Antibody variants against a cystatin domain-containing protein

This site on a cystatin domain-containing protein from Burkholderiaceae posed a mixed chemical problem: an antibody had to cover a partly hydrophobic helical face while accommodating the acidic side chains and exposed backbone around it. All structures and binding outcomes here were computed, and none was measured.

Target sequence: MKRALFALALAAPGVCVAKLPAGLPCPSWPTNIAEVALKNAKIVDIADLDESKTQAQPIAIQQIGKDLYRQVYSITFHSKSGKTFHVITVNNASSEECSMSDVTVYQASKIPE

Starting antibody Fv: VH: EVQLVQSGAEVKKPGESLKISCKGSGYTFTFHKIGWVRQMPGKGLEWMGDILPELDFATYSEKFKVQVTISADKSISTAYLQWSSLKASDTAMYYCARIKPILGSPGKYYLDYWGQGTLVTVSS VL: DIVMTQTPLSLSVTPGQPASISCRSSQSLVDSNGNNYLHWYLQKPGQSPQLLIYKASNRFSGVPDRFSGSGSGTDFTLKISRVEAEDVGVYYCSQGSTRLTTFGQGTKVEIK

Predicted starting complex, target first:
Amino acid sequence: MKRALFALALAAPGVCVAKLPAGLPCPSWPTNIAEVALKNAKIVDIADLDESKTQAQPIAIQQIGKDLYRQVYSITFHSKSGKTFHVITVNNASSEECSMSDVTVYQASKIPE
Amino acid sequence: EVQLVQSGAEVKKPGESLKISCKGSGYTFTFHKIGWVRQMPGKGLEWMGDILPELDFATYSEKFKVQVTISADKSISTAYLQWSSLKASDTAMYYCARIKPILGSPGKYYLDYWGQGTLVTVSS
Amino acid sequence: DIVMTQTPLSLSVTPGQPASISCRSSQSLVDSNGNNYLHWYLQKPGQSPQLLIYKASNRFSGVPDRFSGSGSGTDFTLKISRVEAEDVGVYYCSQGSTRLTTFGQGTKVEIK
């Protein structure tokens, strides 16, 4: 038996694969919104972020209509001083637009042991 | 239909203040940034900066950072470009444009719709 | 700071003939997936700029198929297969990012 596993890092052959339009999931808009949200919450200044180190990992994507997808990202920002900032974003996108809804931004942190 | 409608032409004297506007319609205003572009008489296009209306966050090119203020009022779907003290060298056409994020490409954009322009003339 | 350099700065074309405009960027505009973040705008006389081509080769909605874009990395070309009277104006290449947007100097296209 086999499985279709949708993940951007998945390379399993011989199974059903998810058929997403080119460009989805789309990190560009939620990353920009999250970056500004952190600045507005006074958590970090945008000038102190090293944008070359920003990581946007898709967690989930769900088709919720014709050419409409709800996407969830885990985004890690890195300061130039070496601090990291973690957020989870939820927004909608289509094959033509990364910005089909508001972006909900959740600040995330590792739960202490 | 996406439209950006700018305020009318202005004739001003040096030292006066000015605030020009760009009203977006036909789309959800807060889902896009708005950029401002200057075109001096007979010259090319110059990027001035942009506004993220949802979060009231403006970004400026270095040349214009102390020259103008970019702002927005999302409740009326309007972006603004403002001078506290005009100079004759501010005589130009000013365009607003909608910034479209490129799918799958963090931090990359293009300008898909433009306003009709606002001519600002500053002379004694 | 990304400098965009257009050549020629002026072009006079007989109607029905092809035209070609070059744009060179001071930094590469291609990403690891092969996407090129170079865009073309047309400003017709007395009008605001309008988008023609995005991502080097994609025509924007309503743009005639006589316009085509090509190139990669630092060197890009806009071609008009047969210039019509309505194609006169100034053509600008551009790149846009979160912190910086820059334009080429413009290429004025006229009918001779």
């Amino acid at each position: 038996m086999k499985r279709a596993l949708f993940a951007l890092a998945l390379a399993a052959p011989g199974v059903c694969v998810a058929k997403l339009p080119a460009g989805l999931p789309c990190p560009s808009w939620p990353t920009n919104i999250a970056e500004v949200a952190l600045k507005n919450a006074k958590i970090v200044d945008i000038a102190d972020l090293d944008e070359s180190k920003t990581q946007a990992q898709p967690i989930a994507i769900q088709q919720i209509g014709k050419d409409l997808y709800r996407q969830v990202y885990s985004i890690t920002f890195h300061s130039k001083s070496g601090k990291t900032f973690h957020v989870i974003t939820v927004n909608n996108a289509s094959s033509e637009e990364c910005s089909m809804s508001d972006v909900t931004v959740y600040q995330a942190s590792k739960i202490p042991e | 239909e996406v439209q950006l409608v700018q305020s009318g032409a202005e004739v001003k004297k040096p030292g006066e203040s000015l605030k020009i506007s760009c009203k977006g319609s036909g789309y959800t205003f807060t889902f896009h940034k708005i950029g401002w572009v200057r075109q001096m008489p007979g010259k090319g296009l110059e990027w001035m900066g942009d506004i993220l209306p949802e979060l009231d966050f403006a970004t400026y090119s270095e040349k214009f950072k102390v020259q103008v203020t970019i702002s927005a009022d999302k409740s009326i779907s309007t972006a603004y470009l403002q001078w506290s003290s005009l100079k004759a060298s501010d005589t130009a056409m000013y365009y607003c444009a909608r910034i479209k994020p490129i799918l799958g490409s963090p931090g990359k954009y293009y300008l898909d719709y433009w306003g009709q322009g606002t001519l600002v003339t500053v002379s004694s | 700071d990304i400098v965009m350099t257009q050549t020629p700065l002026s072009l006079s074309v007989t109607p029905g003939q092809p035209a070609s405009i070059s744009c060179r960027s001071s930094q590469s505009l291609v990403d690891s997936n092969g996407n090129n973040y170079l865009h073309w705008y047309l400003q017709k006389p007395g009008q605001s700029p309008q988008l023609l081509i995005y991502k080097a080769s994609n025509r924007f909605s309503g743009v005639p198929d006589r316009f085509s874009g090509s190139g990669s990395g630092t060197d890009f070309t806009l071609k008009i297969s047969r210039v019509e009277a309505e194609d006169v104006g100034v053509y600008y290449c551009s790149q846009g990012s979160t912190r910086l947007t820059t334009f080429g100097q413009g290429t004025k296209v006229e009918i001779k």

HC and LC mark the antibody's heavy and light chains, and residues without a prefix belong to the target. Numbering runs sequentially along each chain and follows no antibody scheme. Each variant was compared with its parent, the best design up to that point.

At the start, HC Leu52, HC Leu55 and HC Phe57 of CDR-H2 lay along the target's helical face. HC Phe31 covered the loop from Ser99 to Ser101. HC Lys100 formed a salt bridge with Glu97, and LC Arg99 paired with Glu35 and Glu51.

With tryptophan in place of HC Leu52, the predicted call was greatly reduced binding. The leucine had nestled against Trp29, Ile33 and Val36, and the variant could not be placed reliably. This hydrophobic patch may have depended on the particular shape of leucine.

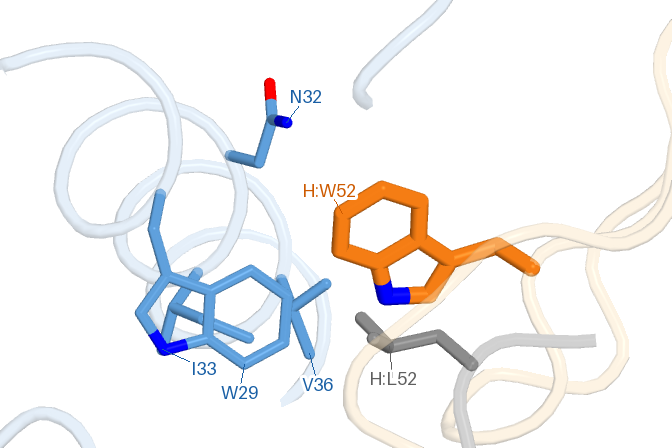
Tryptophan in place of HC Leu52 near Trp29, Ile33 and Val36, with the old side chain gray, the new one orange and target residues blue. Throughout, dashed lines are the polar contacts of just the one model drawn; the text goes by what most predictions agree on, which may be fewer bonds.

When proline in place of HC Phe57 and leucine in place of HC Ile102 were introduced, the modelled complex was weaker. The phenyl ring had touched Val36, Lys39 and Ile46, while the CDR-H3 isoleucine had a backbone hydrogen bond with Ser28. No dependable pose emerged. Losing the aromatic surface plausibly hurt, but the two mutations were not separated.

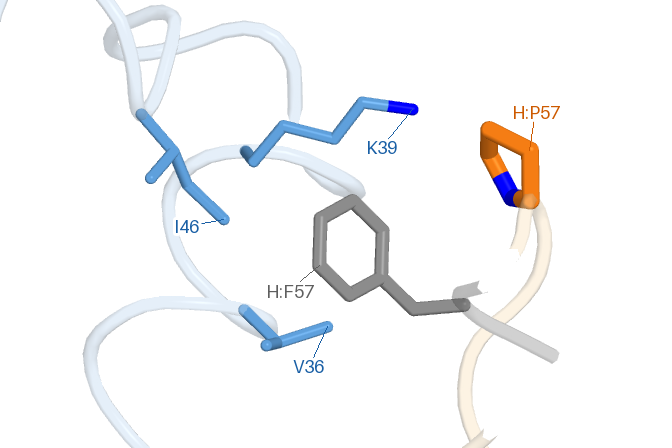
Proline in place of HC Phe57, laid onto the parent's pose beside Val36, Lys39 and Ile46.

For isoleucine in place of HC Lys33, affinity was estimated to be far below the parent's. This CDR-H1 lysine had rested against Trp29. The new geometry was uncertain, but a short, branched side chain may have been unable to lie along the indole as lysine could.

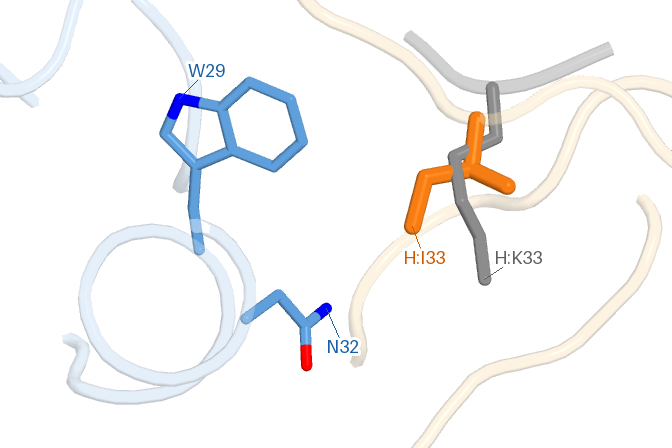
Isoleucine in place of HC Lys33, with Trp29 and Asn32.

The variant with lysine in place of LC Arg99 was expected to bind more weakly than the parent. The CDR-L3 arginine had bridged Glu35 and Glu51, and the lysine's contacts could not be established. Since the charge was retained, arginine's reach and broad guanidinium group probably mattered.

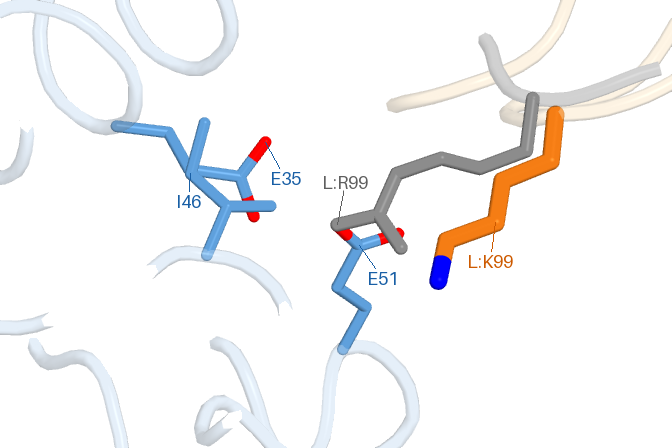
Lysine in place of LC Arg99, with Glu35, Ile46 and Glu51.

The antibody was modified with serine in place of HC Phe31, and its predicted affinity fell. The CDR-H1 phenylalanine had covered Ser99, Met100 and Ser101 and made a backbone hydrogen bond with Ser99. The variant's pose was unresolved, though serine presumably offered this loop too little surface.

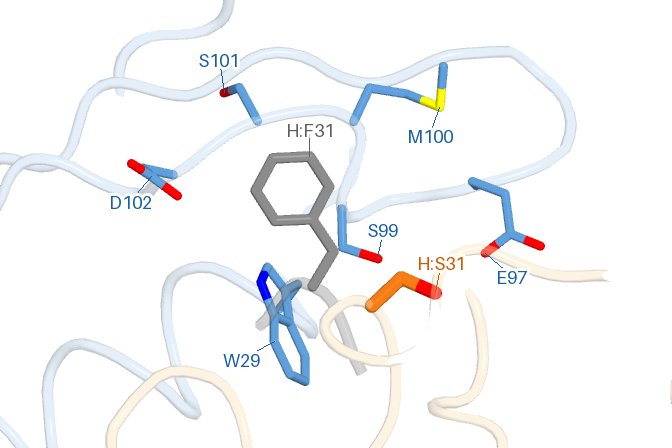
Serine in place of HC Phe31, with Ser99, Met100 and Ser101.

For tyrosine in place of HC Leu52, the prediction was a large loss of binding. No trustworthy arrangement replaced the leucine's contacts with Trp29, Ile33 and Val36. Like tryptophan, a flat phenol ring seemed a poor match for that space.

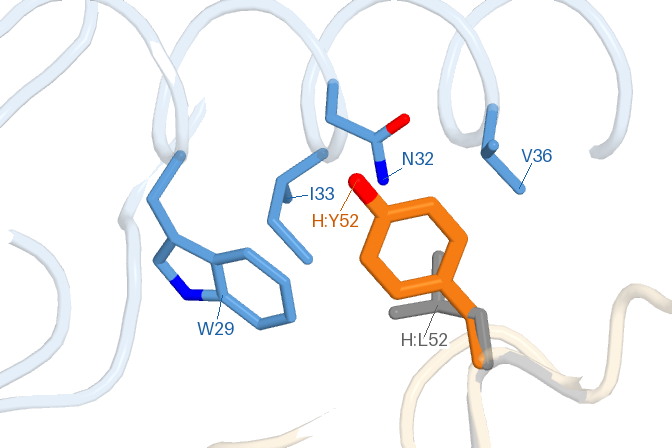
Tyrosine in place of HC Leu52, superimposed on the parent's pose near Trp29, Ile33 and Val36.

When phenylalanine in place of HC Leu52 was combined with serine in place of HC Lys100, the computed complex was much weaker. Its structure was uncertain. Besides altering the helix contact, the pair removed a CDR-H3 lysine that had bonded to the Glu96 backbone and paired with Glu97, so either mutation could have contributed.

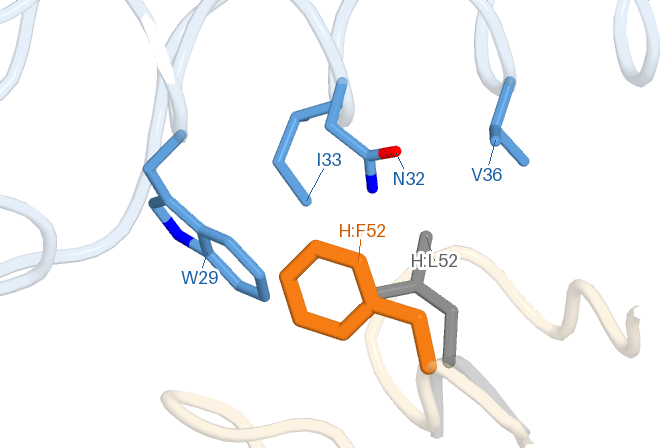
Phenylalanine in place of HC Leu52, laid onto the parent's pose near Trp29, Ile33 and Val36.

With tyrosine in place of HC Phe57, estimated affinity was higher than the parent's. Both rings lay against Val36, Lys39 and Ile46, so the contacts did not explain the gain. A hydroxyl may have suited the partly polar edge of the patch. This variant became the parent.

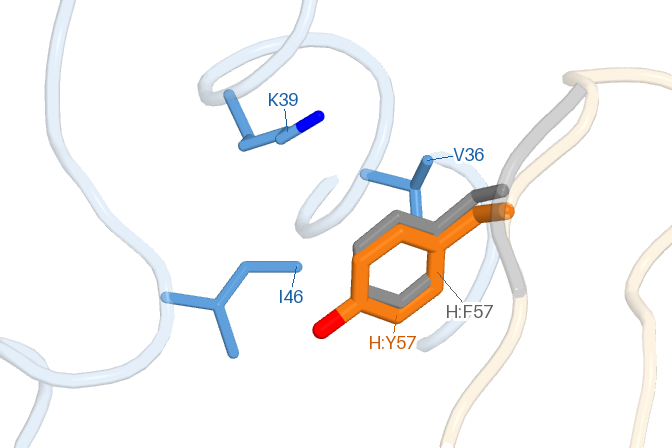
Tyrosine in place of HC Phe57, with Val36, Lys39 and Ile46.

The variant carrying isoleucine in place of HC Leu52 was expected to bind far more weakly. It gave no reliable pose against the helix. Isoleucine matches leucine in size and nearly in hydrophobicity but branches closer to the backbone, which pointed to shape as the requirement.

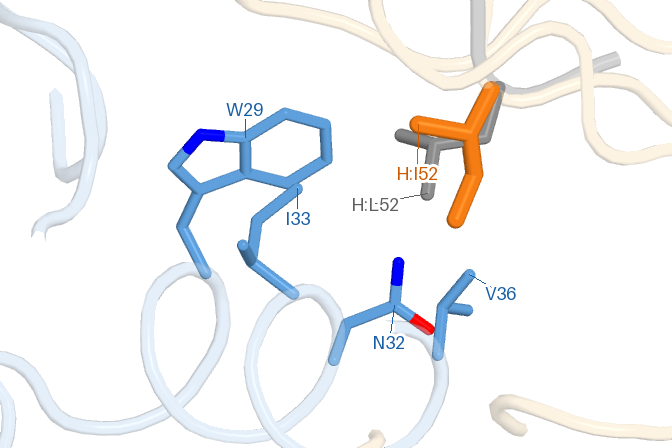
Isoleucine in place of HC Leu52, with Trp29, Ile33 and Val36.

CDR-H3 was modified with aspartate in place of HC Gly104 and leucine in place of HC Pro106, and predicted affinity rose sharply. The glycine's backbone hydrogen bond with Gly23 gave way to a packing contact from the aspartate. The leucine kept the proline's contact with Pro27 and also reached Thr31, while HC Leu103 gained a backbone hydrogen bond with Ser28. The loop may have seated better, although neither mutation could be credited alone. Both were carried forward.

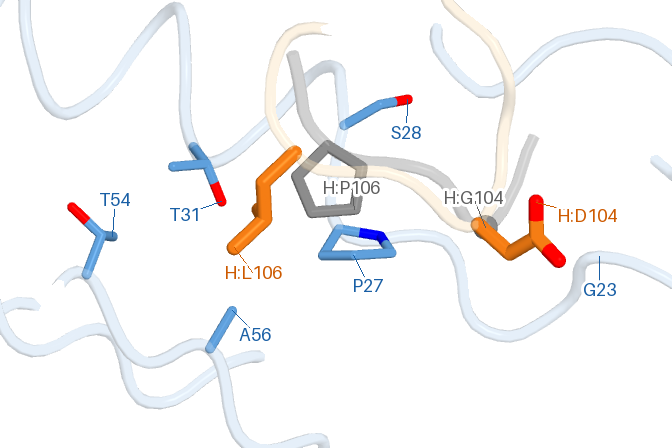
Aspartate in place of HC Gly104 and leucine in place of HC Pro106, with Gly23, Pro27, Ser28 and Thr31.

With serine in place of HC Leu52, the predicted call was severely reduced binding. The variant's contacts could not be assigned, but a small polar side chain would probably have left Trp29, Ile33 and Val36 without the close fit that leucine supplied.

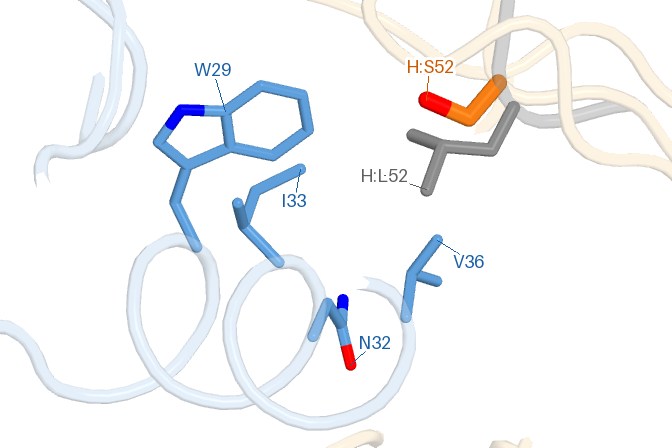
Serine in place of HC Leu52, with Trp29, Ile33 and Val36.

When valine in place of HC Pro101 was introduced, the modelled complex was tighter. The CDR-H3 proline had only grazed Ser28 and Trp29, whereas valine sat against both, apparently filling the space better. HC Leu106 also reached Thr54, and LC Arg99 gained a hydrogen bond to the Ile46 backbone. The valine was kept in the parent.

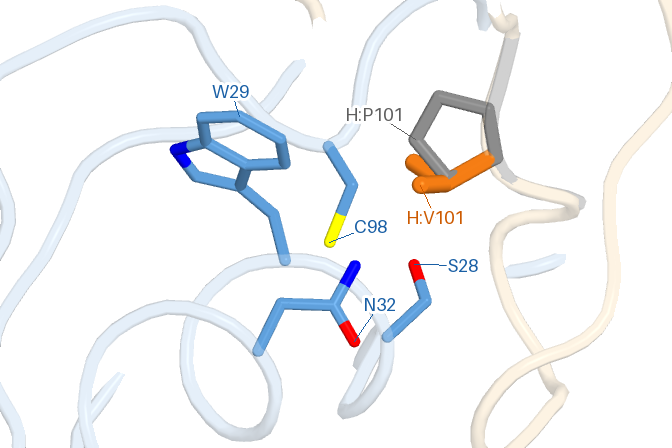
Valine in place of HC Pro101, with Ser28 and Trp29.

For arginine in place of HC Leu103 together with proline in place of HC Leu111, estimated affinity was lower. HC Leu103 had touched Gly23, Cys26 and Glu96 through Cys98. Arginine contacted Cys26 and Ser95 and bonded to the backbones of Leu24 and Ser94, but gave up the other packing and the Ser28 hydrogen bond. Amid other shifts, HC His32 lost its bond to Glu97. The new polar contacts perhaps failed to repay these losses, though an indirect effect from HC position 111, which had no steady target contact in either form, remained possible.

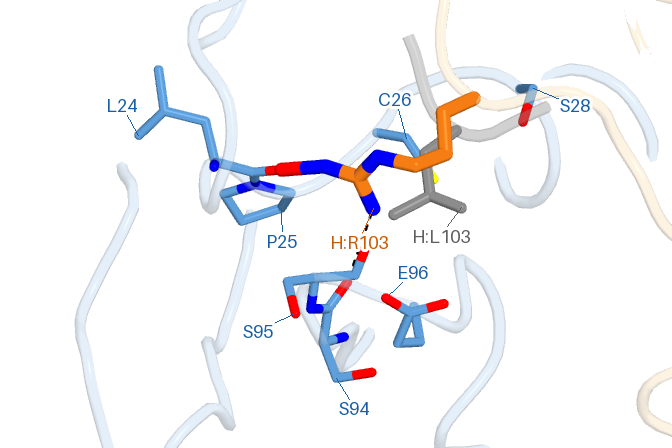
Arginine in place of HC Leu103, with Leu24, Cys26, Ser94 and Ser95.

The variant with phenylalanine in place of HC Leu103 was expected to show weaker binding. The ring kept the leucine's packing partners and added Leu24 and Ser95. However, both this residue and HC Ser105 lost backbone hydrogen bonds with Ser28, and HC Asp104 left Gly23. As with arginine, a larger side chain may have displaced the loop.

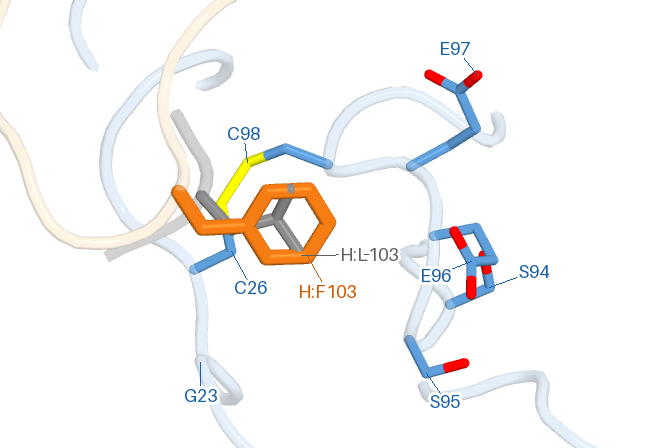
Phenylalanine in place of HC Leu103, with Gly23, Cys26 and Ser94 through Cys98.

The antibody was modified with phenylalanine in place of both HC Leu55 and HC Arg98, and its computed affinity fell. HC Phe55 still met Ile33 and Val36 but lacked the backbone hydrogen bond with Asn40. The arginine had only brushed Glu97, and its replacement made no lasting contact. CDR-H3 also lost contacts with Gly23, Ser28 and Trp29, suggesting a disturbance that could not be assigned to either mutation.

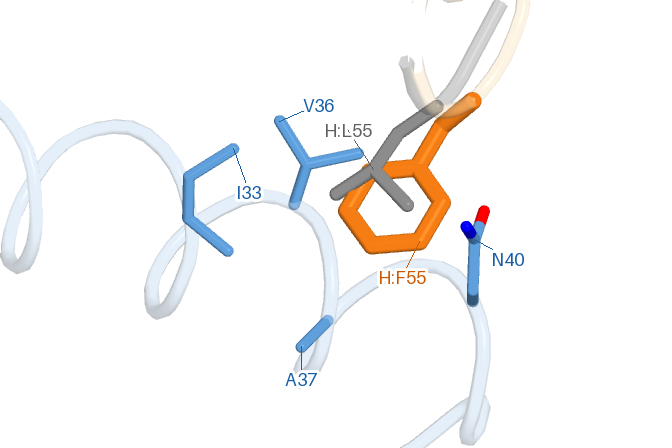
Phenylalanine in place of HC Leu55, with Ile33, Val36, Ala37 and Asn40.

With tyrosine in place of HC Phe31 and phenylalanine in place of HC Leu55, the predicted call was essentially unchanged binding. Tyrosine kept the old loop contacts and added a hydrogen bond to the Asp102 backbone. HC Phe55 reached Ala37 but again lacked the Asn40 bond, while HC Lys33 left Trp29 and LC Arg99 lost its Ile46 bond. Gains and losses may have cancelled, and the parent was retained.

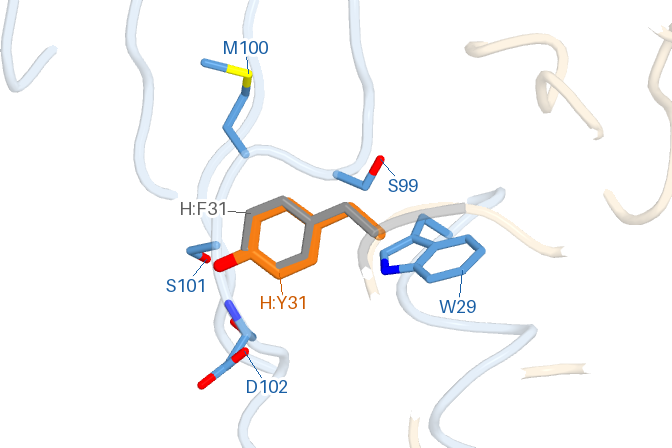
Tyrosine in place of HC Phe31, with Ser99 through Asp102.

When arginine in place of HC Thr30 was introduced, the modelled complex was about as tight as before. The CDR-H1 threonine had scarcely reached Trp29. Arginine formed a salt bridge with Asp102, but HC Lys33 lost its Trp29 contact. That loss, or the cost of desolvating the charges, may have offset the new pair. The mutation was not kept.

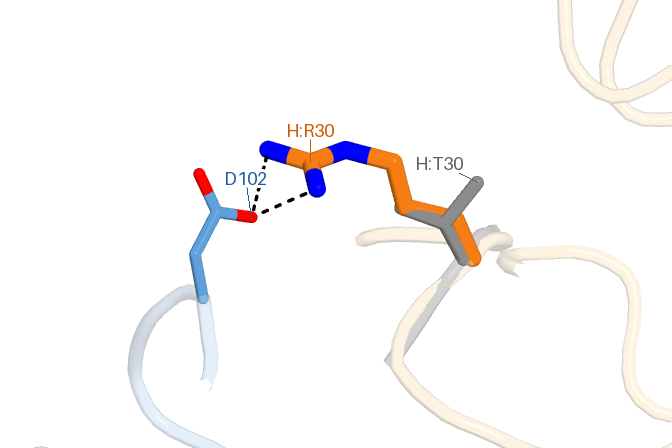
Arginine in place of HC Thr30, with Asp102.

The best design carried HC Tyr57, HC Val101, HC Asp104 and HC Leu106. It had a confidently modelled interface and was predicted to bind far better than the starting antibody.

Final sequence: VH: EVQLVQSGAEVKKPGESLKISCKGSGYTFTFHKIGWVRQMPGKGLEWMGDILPELDYATYSEKFKVQVTISADKSISTAYLQWSSLKASDTAMYYCARIKVILDSLGKYYLDYWGQGTLVTVSS VL: DIVMTQTPLSLSVTPGQPASISCRSSQSLVDSNGNNYLHWYLQKPGQSPQLLIYKASNRFSGVPDRFSGSGSGTDFTLKISRVEAEDVGVYYCSQGSTRLTTFGQGTKVEIK

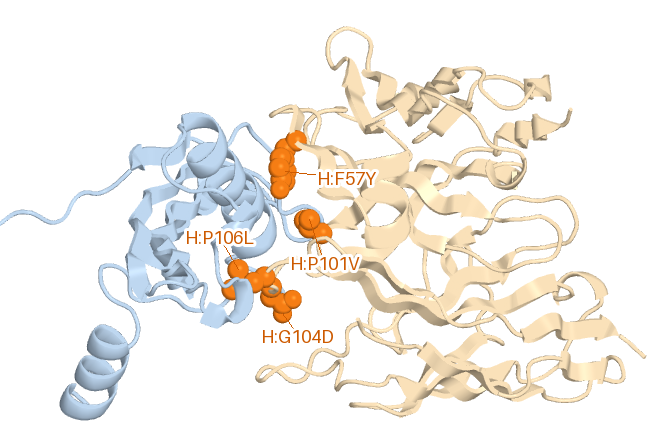
The final complex, with the target pale blue, the antibody pale orange and side chains that differ from the start as orange spheres.

Overall, the predictions favored closely fitted side chains along the target's helix: leucine at HC 52 against Trp29, Ile33 and Val36, tyrosine at HC 57, and lysine at HC 33 beside Trp29. In CDR-H3 they favored valine at HC 101, leucine at HC 103, and aspartate at HC 104 together with leucine at HC 106, with the backbone bonds to Ser28 intact. An aromatic ring at HC 31 suited the Ser99 to Ser101 loop, and arginine at LC 99 suited the acidic edge near Glu51. HC Leu55 and HC Lys100 also held interface contacts, though neither was tested alone. The predictions argued most strongly against aromatic, beta-branched or small polar residues at HC 52 and isoleucine at HC 33, and also against extra bulk at HC 103. Added contacts brought no predicted benefit when established ones elsewhere were lost.